A histidine in a surface loop is the signature residue of phosphocarrier protein HPr, where it carries the phosphoryl group that bacteria relay during sugar uptake. Here it marked one edge of the site for an antibody Fv designed against an HPr from the Terrabacteria group. Every structure and outcome below was computed, and none was tested in the lab.

Target sequence: MYVRQTLLKNASGLHARPASELVARAKGFSSQVLIRNADKPDTQPVNAKSIVRLLSVGLSAGTTVEISADGPDEQEAVTQLITLIDSGFGEE

Starting design: VH: QVQLVQSGAEVKKPGASVKVSCKGSGYTFTDYIIHWVRQAPGQRLEWIGEIWPESGVAKYNQKFKGRVTLTVDISASTAYMELSSLRSEDTAVYYCAREEIFFGLDIWGQGTLVTVSS VL: DVVMTQSPLSLPVTPGEPASISCRSSQSLFDYEGFSFLNWYLQKPGQSPQLLIYGASNRASGVPDRFSGSGSGTDFTLKISRVEAEDVGVYYCMQNEDESLTFGQGTKVEIK

Folding the sequences together gives this model.
């Protein structure tokens, strides 16, 4: 299992289009991929390959998000997803 | 022009396998999920599975698990569906379609008729 | 599995008149600020399905504005404000809440 955290800094957070981009990238990995609000450590992480589950978390700008993955490509999965989040989804 | 073009009709005997191809053109093939959907004569559309072309990672309708294999050749911009241990009830038109999340299946292939008869 | 149930299954129409098709899901679909993962497709005779509506109410590119979708939760509706001869075919609702895709039985629309 591989785990990293990052700050969600783009203006809309993981709303609509950013959420769909994250889910699409996550679906490209064989590993199980989970996401949660790291500022709420008692919450269960959700499947990052599920648009419904991801949107239900409500990850707004300024939230520290935790990405975890478990499987054959776990390090690449987390690294690429953190990079995507850090890129800001084309939002300044 | 964005399109998905499928291989031609197939006639198979029970117990055989079939492999249908789906070639994408006019768009970036790796940006979209490829779904496979079938329609038996007079029946509703039935989802078979999906594949993410960039990684080759597939997910299957549990009804077909163990009999269907989805693959992709990125360099040819082509997806494949292979269905094994064919039975007469597998007679259907098989479609590929692309999806961008939120936006449904916006482009469909022309369909491939697979007929399974003794 | 989410079962999608359409009504009616057969809908004879007169050109120029409105038509309405109902779709019900066996469990409530997730509603994200008015967006539901519910699509409508038209399969014209001898053709592949074509996307009409996504997100319950959003027309796909190139779809005429006489088509409209509405609904949330378990109950969804496709309306055609004035049916044209080219609108004949089988209409399907589909849910795409990412675990699987499931389609309704289809509603055959034909000119009477």
């Amino acid at each position: 299992m591989y785990v990293r955290q990052t700050l969600l800094k783009n203006a809309s957070g993981l709303h609509a289009r950013p959420a769909s981009e994250l889910v699409a990238r996550a679906k490209g990995f064989s590993s199980q991929v989970l996401i949660r609000n790291a500022d709420k450590p008692d919450t269960q992480p959700v499947n990052a390959k599920s648009i419904v589950r991801l949107l239900s978390v409500g990850l707004s700008a300024g939230t520290t998000v935790e990405i975890s993955a478990d499987g054959p490509d776990e390090q690449e999965a987390v690294t690429q997803l953190i990079t995507l989040i850090d890129s800001g989804f084309g939002e300044e | 022009q964005v399109q998905l073009v499928q291989s031609g009709a197939e006639v198979k005997k029970p117990g055989a396998s079939v492999k249908v191809s789906c070639k994408g053109s006019g768009y970036t093939f790796t940006d979209y999920i490829i779904h496979w959907v079938r329609q038996a004569p007079g029946q509703r559309l039935e989802w078979i599975g999906e594949i993410w072309p960039e990684s080759g990672v597939a997910k299957y309708n549990q009804k077909f698990k163990g009999r269907v294999t989805l693959t992709v050749d990125i360099s040819a911009s082509t997806a494949y569906m292979e269905l094994s241990s064919l039975r007469s009830e597998d007679t259907a038109v098989y479609y590929c379609a692309r999806e961008e999340i939120f936006f449904g299946l916006d482009i469909w292939g022309q369909g491939t008729l697979v007929t399974v008869s003794s | 599995d989410v079962v999608m149930t359409q009504s009616p299954l057969s809908l004879p129409v007169t050109p120029g008149e409105p038509a309405s098709i109902s779709c019900r899901s066996s469990q409530s679909l997730f509603d994200y600020e008015g967006f539901s993962f519910l699509n409508w497709y038209l399969q014209k005779p001898g053709q592949s399905p074509q996307l009409l509506i996504y997100g319950a109410s959003n027309r796909a590119s190139g779809v005429p504005d006489r088509f409209s979708g509405s609904g949330s939760g378990t109950d969804f509706t496709l309306k055609i404000s004035r049916v044209e001869a080219e609108d004949v075919g089988v209409y399907y609702c589909m849910q795409n809440e990412d675990e699987s895709l499931t389609f309704g039985q289809g509603t055959k629309v034909e000119i009477k």

Binder residues carry a VH or VL label, unlabelled residues belong to HPr, and numbering runs sequentially along each chain.

In the starting model, VL Y32 and VL E33 hydrogen-bonded to that histidine, H15. Nearby lay a nonpolar helical patch of I51, V52 and L55, covered by VL F30, VL F37, VH I101 and VH F102. Two acidic side chains added polar links: VL D98 hydrogen-bonded to S50, and VH E50 formed a salt bridge with K27. A script chose the changes, applying each set to the best design so far, the baseline.

## Variant 1: VL F30P and VL Y32F

Changing CDR-L1 with VL F30P and VL Y32F was predicted to impair binding. VL F30 had rested on V52, L55 and S56, while VL Y32 had hydrogen-bonded to H15 and the A16 backbone. The variant could not be placed reliably on HPr. Proline removes an aromatic ring and constrains the loop, and phenylalanine lacks tyrosine's hydroxyl, so either change could have been responsible.

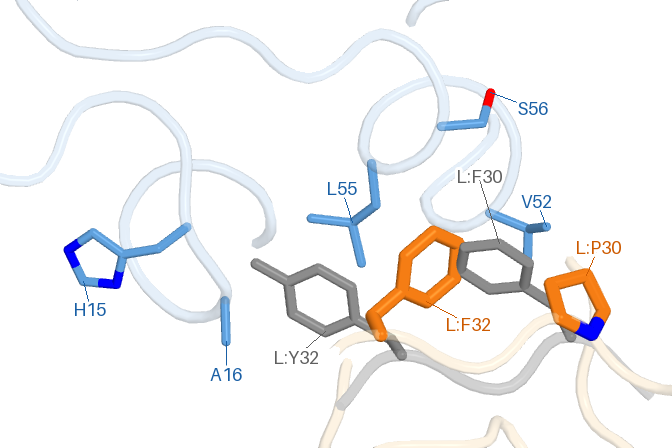
VL F30P and VL Y32F near H15, A16, V52, L55 and S56, with old side chains gray, new ones orange and target residues blue. Each close-up shows one of several predicted models, with close polar atoms joined by dashes; a bond that most other predictions lack is treated as absent in the text.

## Variant 2: VL D98E

VL D98E, in CDR-L3, left predicted binding about the same and was not kept. Aspartate had hydrogen-bonded to S50 and the I51 backbone. The longer glutamate found no lasting partner, and VH I101 lost its contact with K27. Keeping the negative charge may have softened these losses, but the contacts alone did not explain the tie.

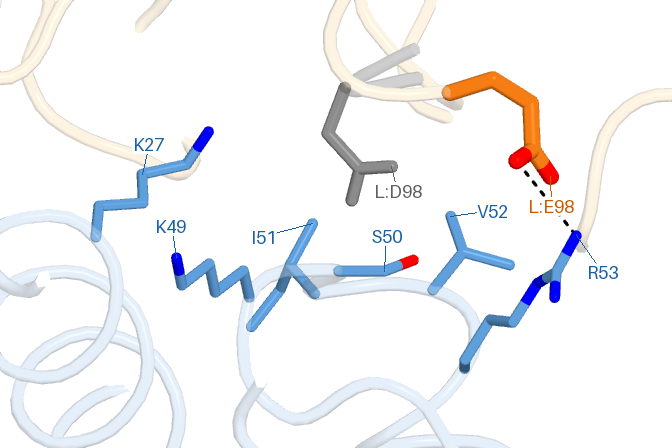
VL D98E with target residues K27, S50, I51 and V52.

## Variant 3: VL Y32T

With VL Y32T, the Fv was expected to be a much weaker binder. Besides making hydrogen bonds, the tyrosine had lain against H15, A16 and L55, and without it no dependable complex emerged. Threonine also has a hydroxyl, but is probably too short to span the gap between the histidine and the nonpolar patch.

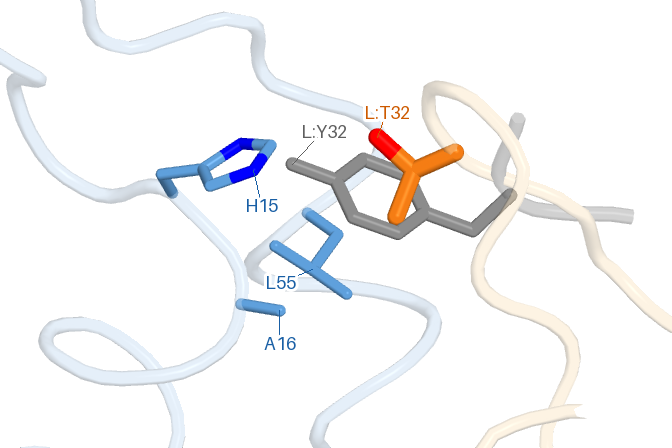
VL Y32T beside H15, A16 and L55 of HPr.

## Variant 4: VH I101M and VL E97Y

The pairing of VH I101M and VL E97Y badly underperformed in silico. VH I101, in CDR-H3, had nestled among S20, V23, A24, K27 and I51, while VL E97 had touched V52. The new binding geometry was uncertain. A flexible methionine may have fitted less snugly, or tyrosine may have crowded V52; the two effects could not be separated.

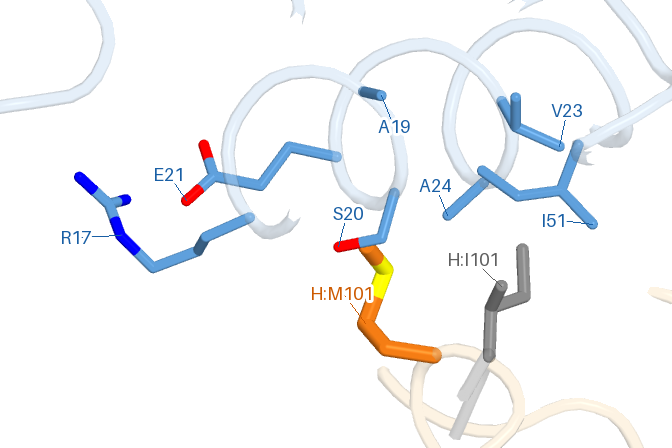
VH I101M laid onto the earlier pose, near S20, V23, A24 and I51.

## Variant 5: VH F102M

VH F102M was predicted to improve binding and became the baseline. Methionine kept the ring's contacts with A16, I51 and L55 but gave up S20. Around it in CDR-H3, VH E100 gained a salt bridge to R17, VH F103 settled against the same arginine, and VH I101 traded its packing on S20 for a backbone hydrogen bond. VL Y32 let go of A16. The slimmer, still nonpolar side chain may have allowed the loop to seat more comfortably.

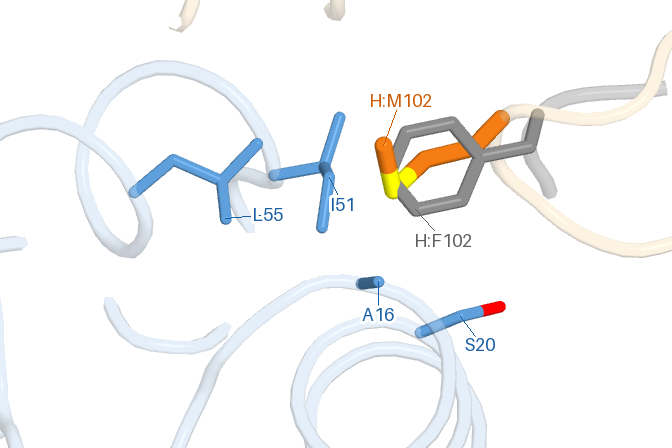
VH F102M among target residues A16, S20, I51 and L55.

## Variant 6: VH W52Q and VH F103I

Together, VH W52Q and VH F103I outperformed the baseline in silico, and both were carried forward. In CDR-H2, the baseline's tryptophan had touched A24 and G28, whereas glutamine lay against K27 and G28. VH I103 made no persistent contact, the R17 salt bridge disappeared, and VH I101 went back to packing against S20.

A smaller polar residue may suit the surroundings of K27, though neither change was tested alone. The R17 contacts were evidently dispensable in this combination.

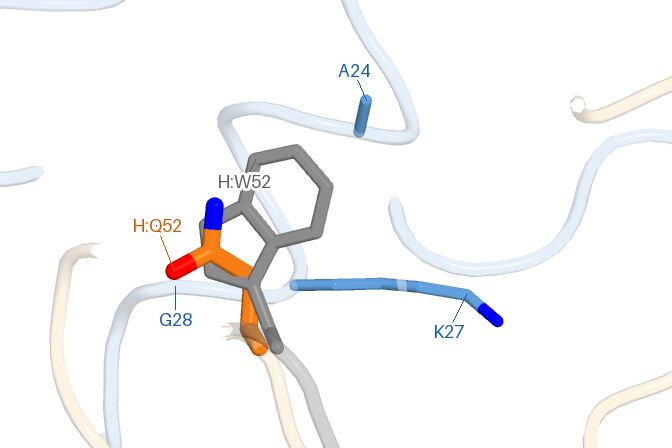
VH W52Q next to A24, K27 and G28 of HPr.

## Variant 7: VH M102W

A large loss of binding was predicted for VH M102W. Methionine had fitted between A16, I51 and L55, but the tryptophan variant had no convincing placement. Since methionine had already beaten phenylalanine here, a still bigger ring probably exceeded the available room.

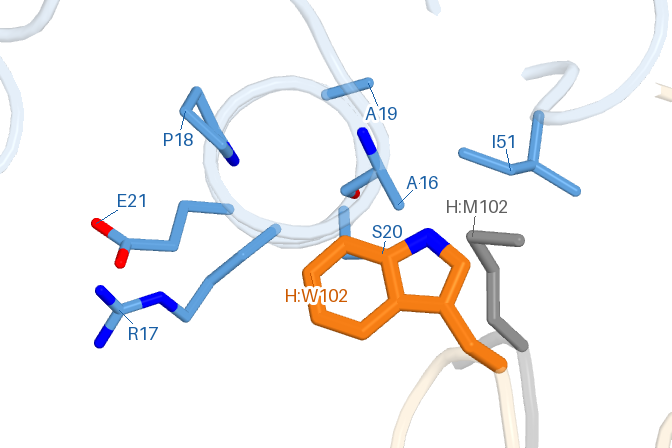
VH M102W laid onto the earlier pose, near A16, R17, S20 and I51.

## Variant 8: VH M102S and VL E99W

Combining VH M102S with VL E99W was expected to give a far weaker binder. The model settled on no clear complex. Serine is small and polar, a poor substitute for methionine against A16, I51 and L55. VL E99 had no regular contact to lose, but a bulky tryptophan there could have done its own damage.

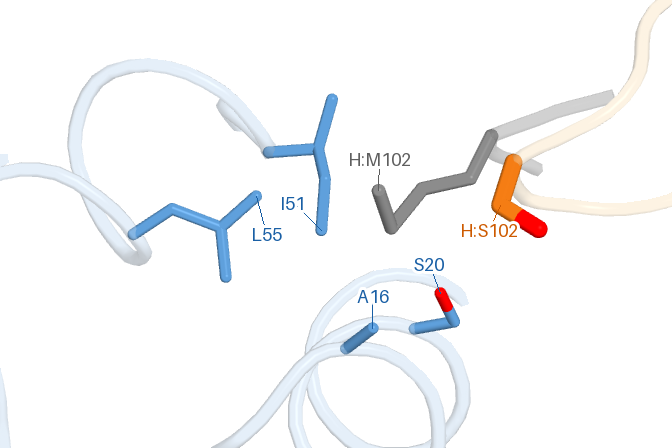
VH M102S overlaid on the earlier pose, with A16, S20, I51 and L55.

## Variant 9: VH E50K and VL E97D

VH E50K with VL E97D was predicted to impair binding severely. The first change put a positive charge where glutamate had paired with K27, and the second shortened a side chain that had touched V52. Repulsion between the lysines is a plausible cause, although the changes came together and left no trustworthy structure to inspect.

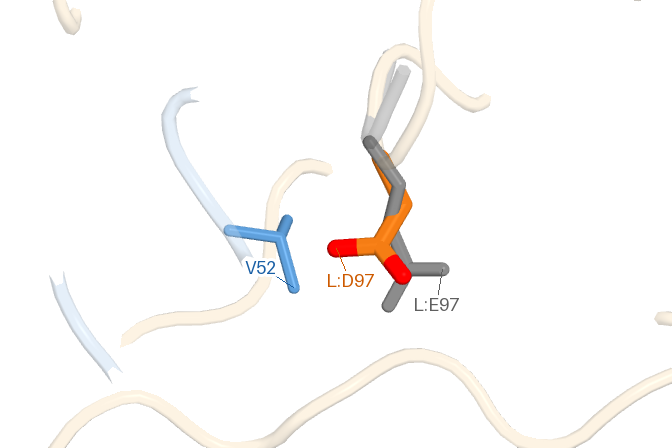
VL E97D laid onto the earlier pose, beside target residue V52.

## Variant 10: VH I101W

On its own, VH I101W underperformed by a wide margin in silico. Isoleucine had sat between I51 and the helix bearing S20, V23 and A24. With tryptophan, the position of the Fv became uncertain, suggesting that this space could not accept a broad, rigid ring.

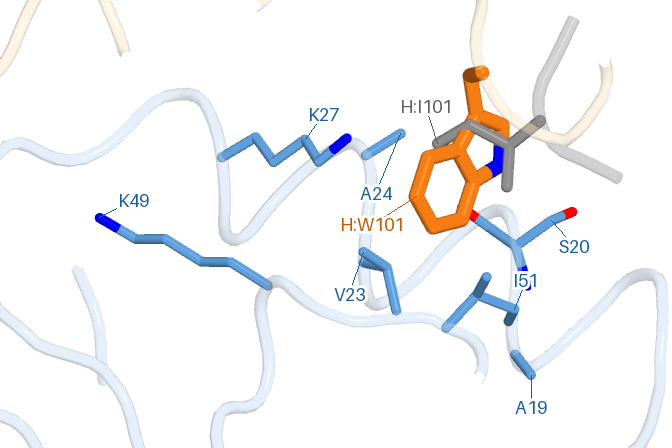
VH I101W with S20, V23, A24, K27 and I51 of HPr.

## Variant 11: VL D98T

The VL D98T variant was expected to be a weaker binder. Aspartate had hydrogen-bonded to S50 in this baseline, and threonine held no consistent contact. Glutamate had lost that bond too without a clear penalty, so the missing negative charge may have mattered more than the bond itself.

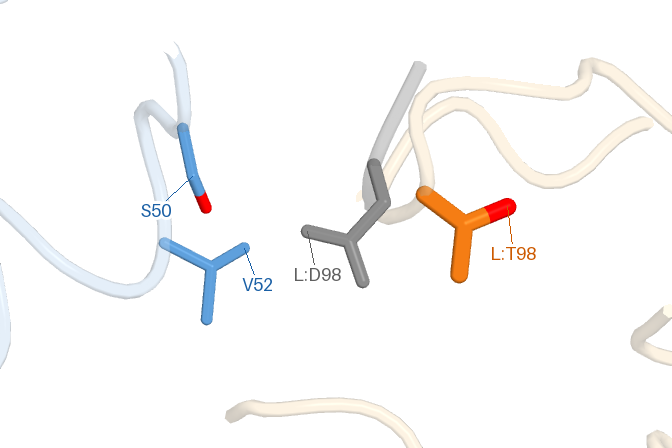
VL D98T near target residues S50 and V52.

## Variant 12: VL F30I

VL F30I was predicted to impair binding sharply. Phenylalanine had covered V52, L55 and S56, and no reliable arrangement was found with isoleucine. Nonpolar character alone was apparently insufficient, perhaps because this helical surface calls for the reach and flat face of a ring.

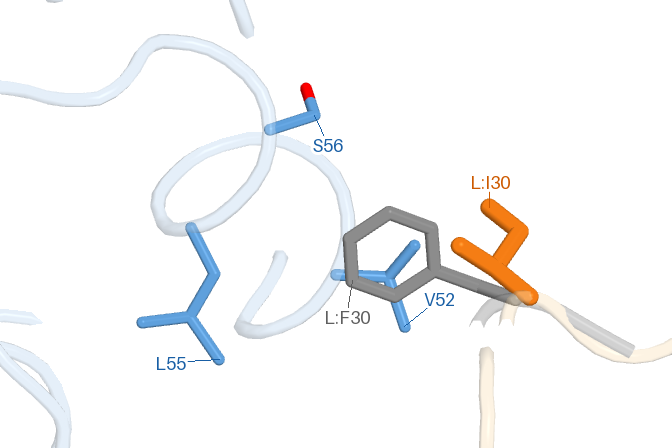
VL F30I overlaid on the earlier pose, with V52, L55 and S56.

## Variant 13: VH S55G

With VH S55G, the Fv was expected to be a stronger binder, and it became the baseline. Serine had pressed against G28 and hydrogen-bonded to its backbone, while glycine only grazed it. However, nearby VH Q52 gained a hydrogen bond to the A24 backbone. Glycine's small size and flexibility may have let CDR-H2 bring that glutamine into a better position.

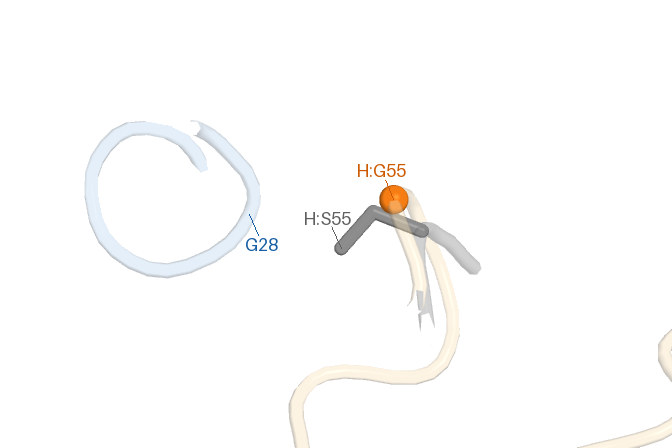
VH S55G beside G28 of HPr.

## Variant 14: VH Q52L

VH Q52L greatly underperformed the new baseline in silico. Glutamine had bonded to the A24 backbone and leaned on K27 and G28. Leucine instead met L55 and S56, because the Fv had docked differently. Its side chain cannot form hydrogen bonds, which may have both loosened the original arrangement and favored a greasier surface.

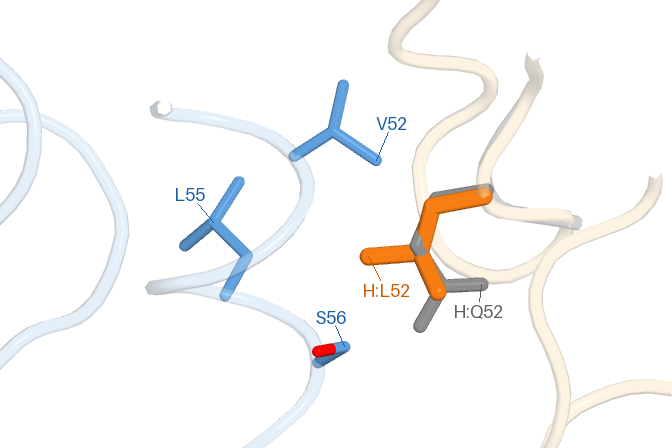
VH Q52L near V52, L55 and S56, with the old binder laid onto the variant's pose.

## Variant 15: VL Y32N and VL D98M

Making VL Y32N and VL D98M together was predicted to impair binding heavily. Tyrosine had linked H15 and L55, while aspartate now hydrogen-bonded to S50 and the backbone of I51 and V52. The variant gave no well-defined complex. Asparagine lacks tyrosine's reach and methionine lacks a carboxylate, so both may have contributed.

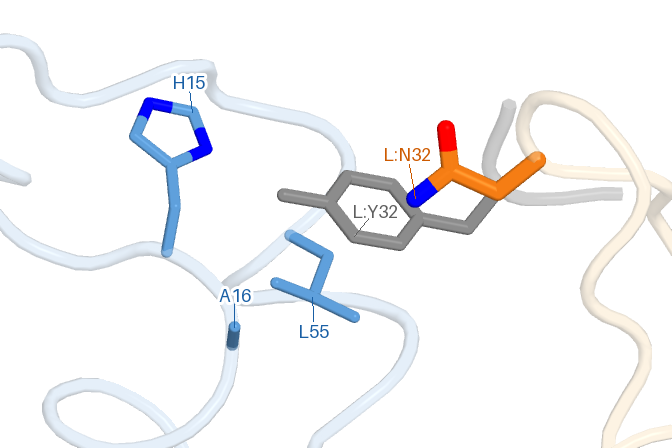
VL Y32N laid onto the earlier pose, near H15, A16 and L55.

## Variant 16: VL D98T on the current baseline

Tried again with VH G55 in place, VL D98T was expected to yield a much weaker binder. This time the Fv could not be positioned with confidence. The aspartate had more to lose than in variant 11, since it also engaged the I51 and V52 backbone. Backbone NH groups at the start of a helix are natural partners for a carboxylate, which may explain the larger penalty.

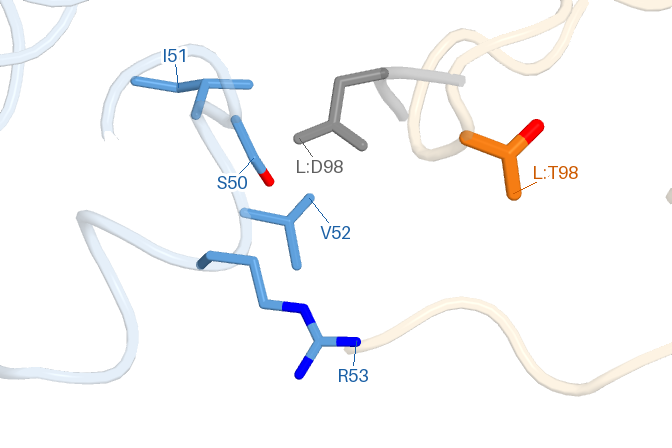
VL D98T overlaid on the earlier pose, with S50, I51, V52 and R53.

## Variant 17: VH E54Q

VH E54Q roughly matched the baseline in silico and was not adopted. This CDR-H2 glutamate had only brushed R25 and G28, whereas glutamine hydrogen-bonded to R25. The new bond may have been offset by lost charge attraction, or been worth little at the rim of the interface.

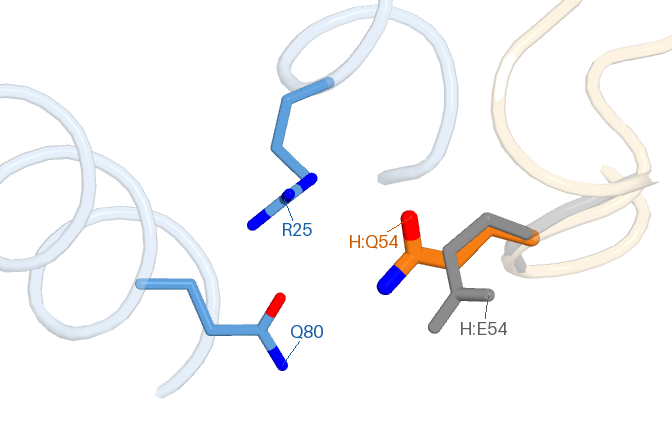
VH E54Q with target residues R25 and Q80.

## Variant 18: VL Y32H and VL D98I

The Fv carrying VL Y32H and VL D98I was expected to be a far weaker binder. It adopted a different orientation: VL H32 hydrogen-bonded to S20 and touched V23 and I51, while VL I98 lay against R17. Their predecessors' links to H15 and S50 were gone, suggesting that one or both had helped to orient the binder.

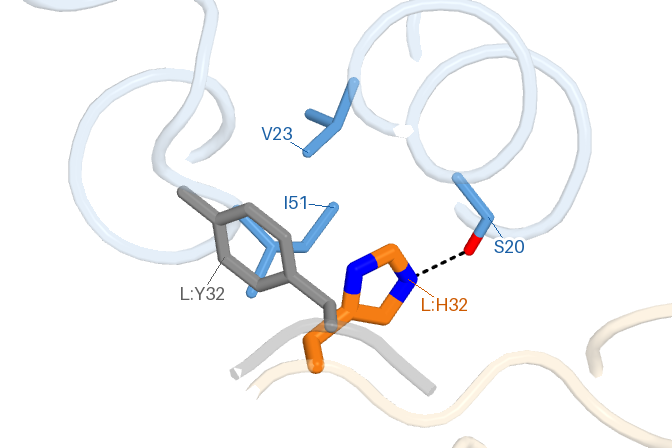
VL Y32H near S20, V23 and I51, with the old binder laid onto the variant's pose.

## What HPr wants from a binder

The best design was variant 13, carrying VH W52Q, VH S55G, VH F102M and VH F103I with an unchanged VL. It far outperformed the starting design in silico, and its interface was modelled with confidence.

Final design: VH: QVQLVQSGAEVKKPGASVKVSCKGSGYTFTDYIIHWVRQAPGQRLEWIGEIQPEGGVAKYNQKFKGRVTLTVDISASTAYMELSSLRSEDTAVYYCAREEIMIGLDIWGQGTLVTVSS VL: DVVMTQSPLSLPVTPGEPASISCRSSQSLFDYEGFSFLNWYLQKPGQSPQLLIYGASNRASGVPDRFSGSGSGTDFTLKISRVEAEDVGVYYCMQNEDESLTFGQGTKVEIK

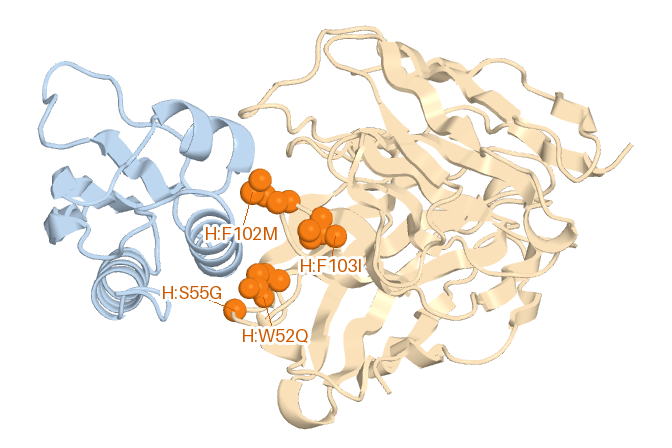
The final complex, with HPr pale blue, the binder pale orange and side chains that differ from the start as orange spheres.

The predictions favored closely fitted nonpolar side chains over I51, V52 and L55 and the adjoining helix: a compact isoleucine at VH 101, a flexible methionine at VH 102 and an aromatic ring at VL 30, supported by VL F37.

Around that core, they favored specific polar partners. These were tyrosine at VL 32 for H15, an acidic residue at VL 98 near S50, and glutamine at VH 52 for the A24 backbone, helped by glycine at VH 55. Glutamate at VH 50 appeared to suit K27, though it was never changed alone.

The changes to avoid were tryptophan at VH 101 or VH 102, isoleucine at VL 30, leucine at VH 52, shorter residues at VL 32 and neutral ones at VL 98. An extra hydrogen bond at the rim brought no predicted gain, so the models put a snug core and its polar anchors first.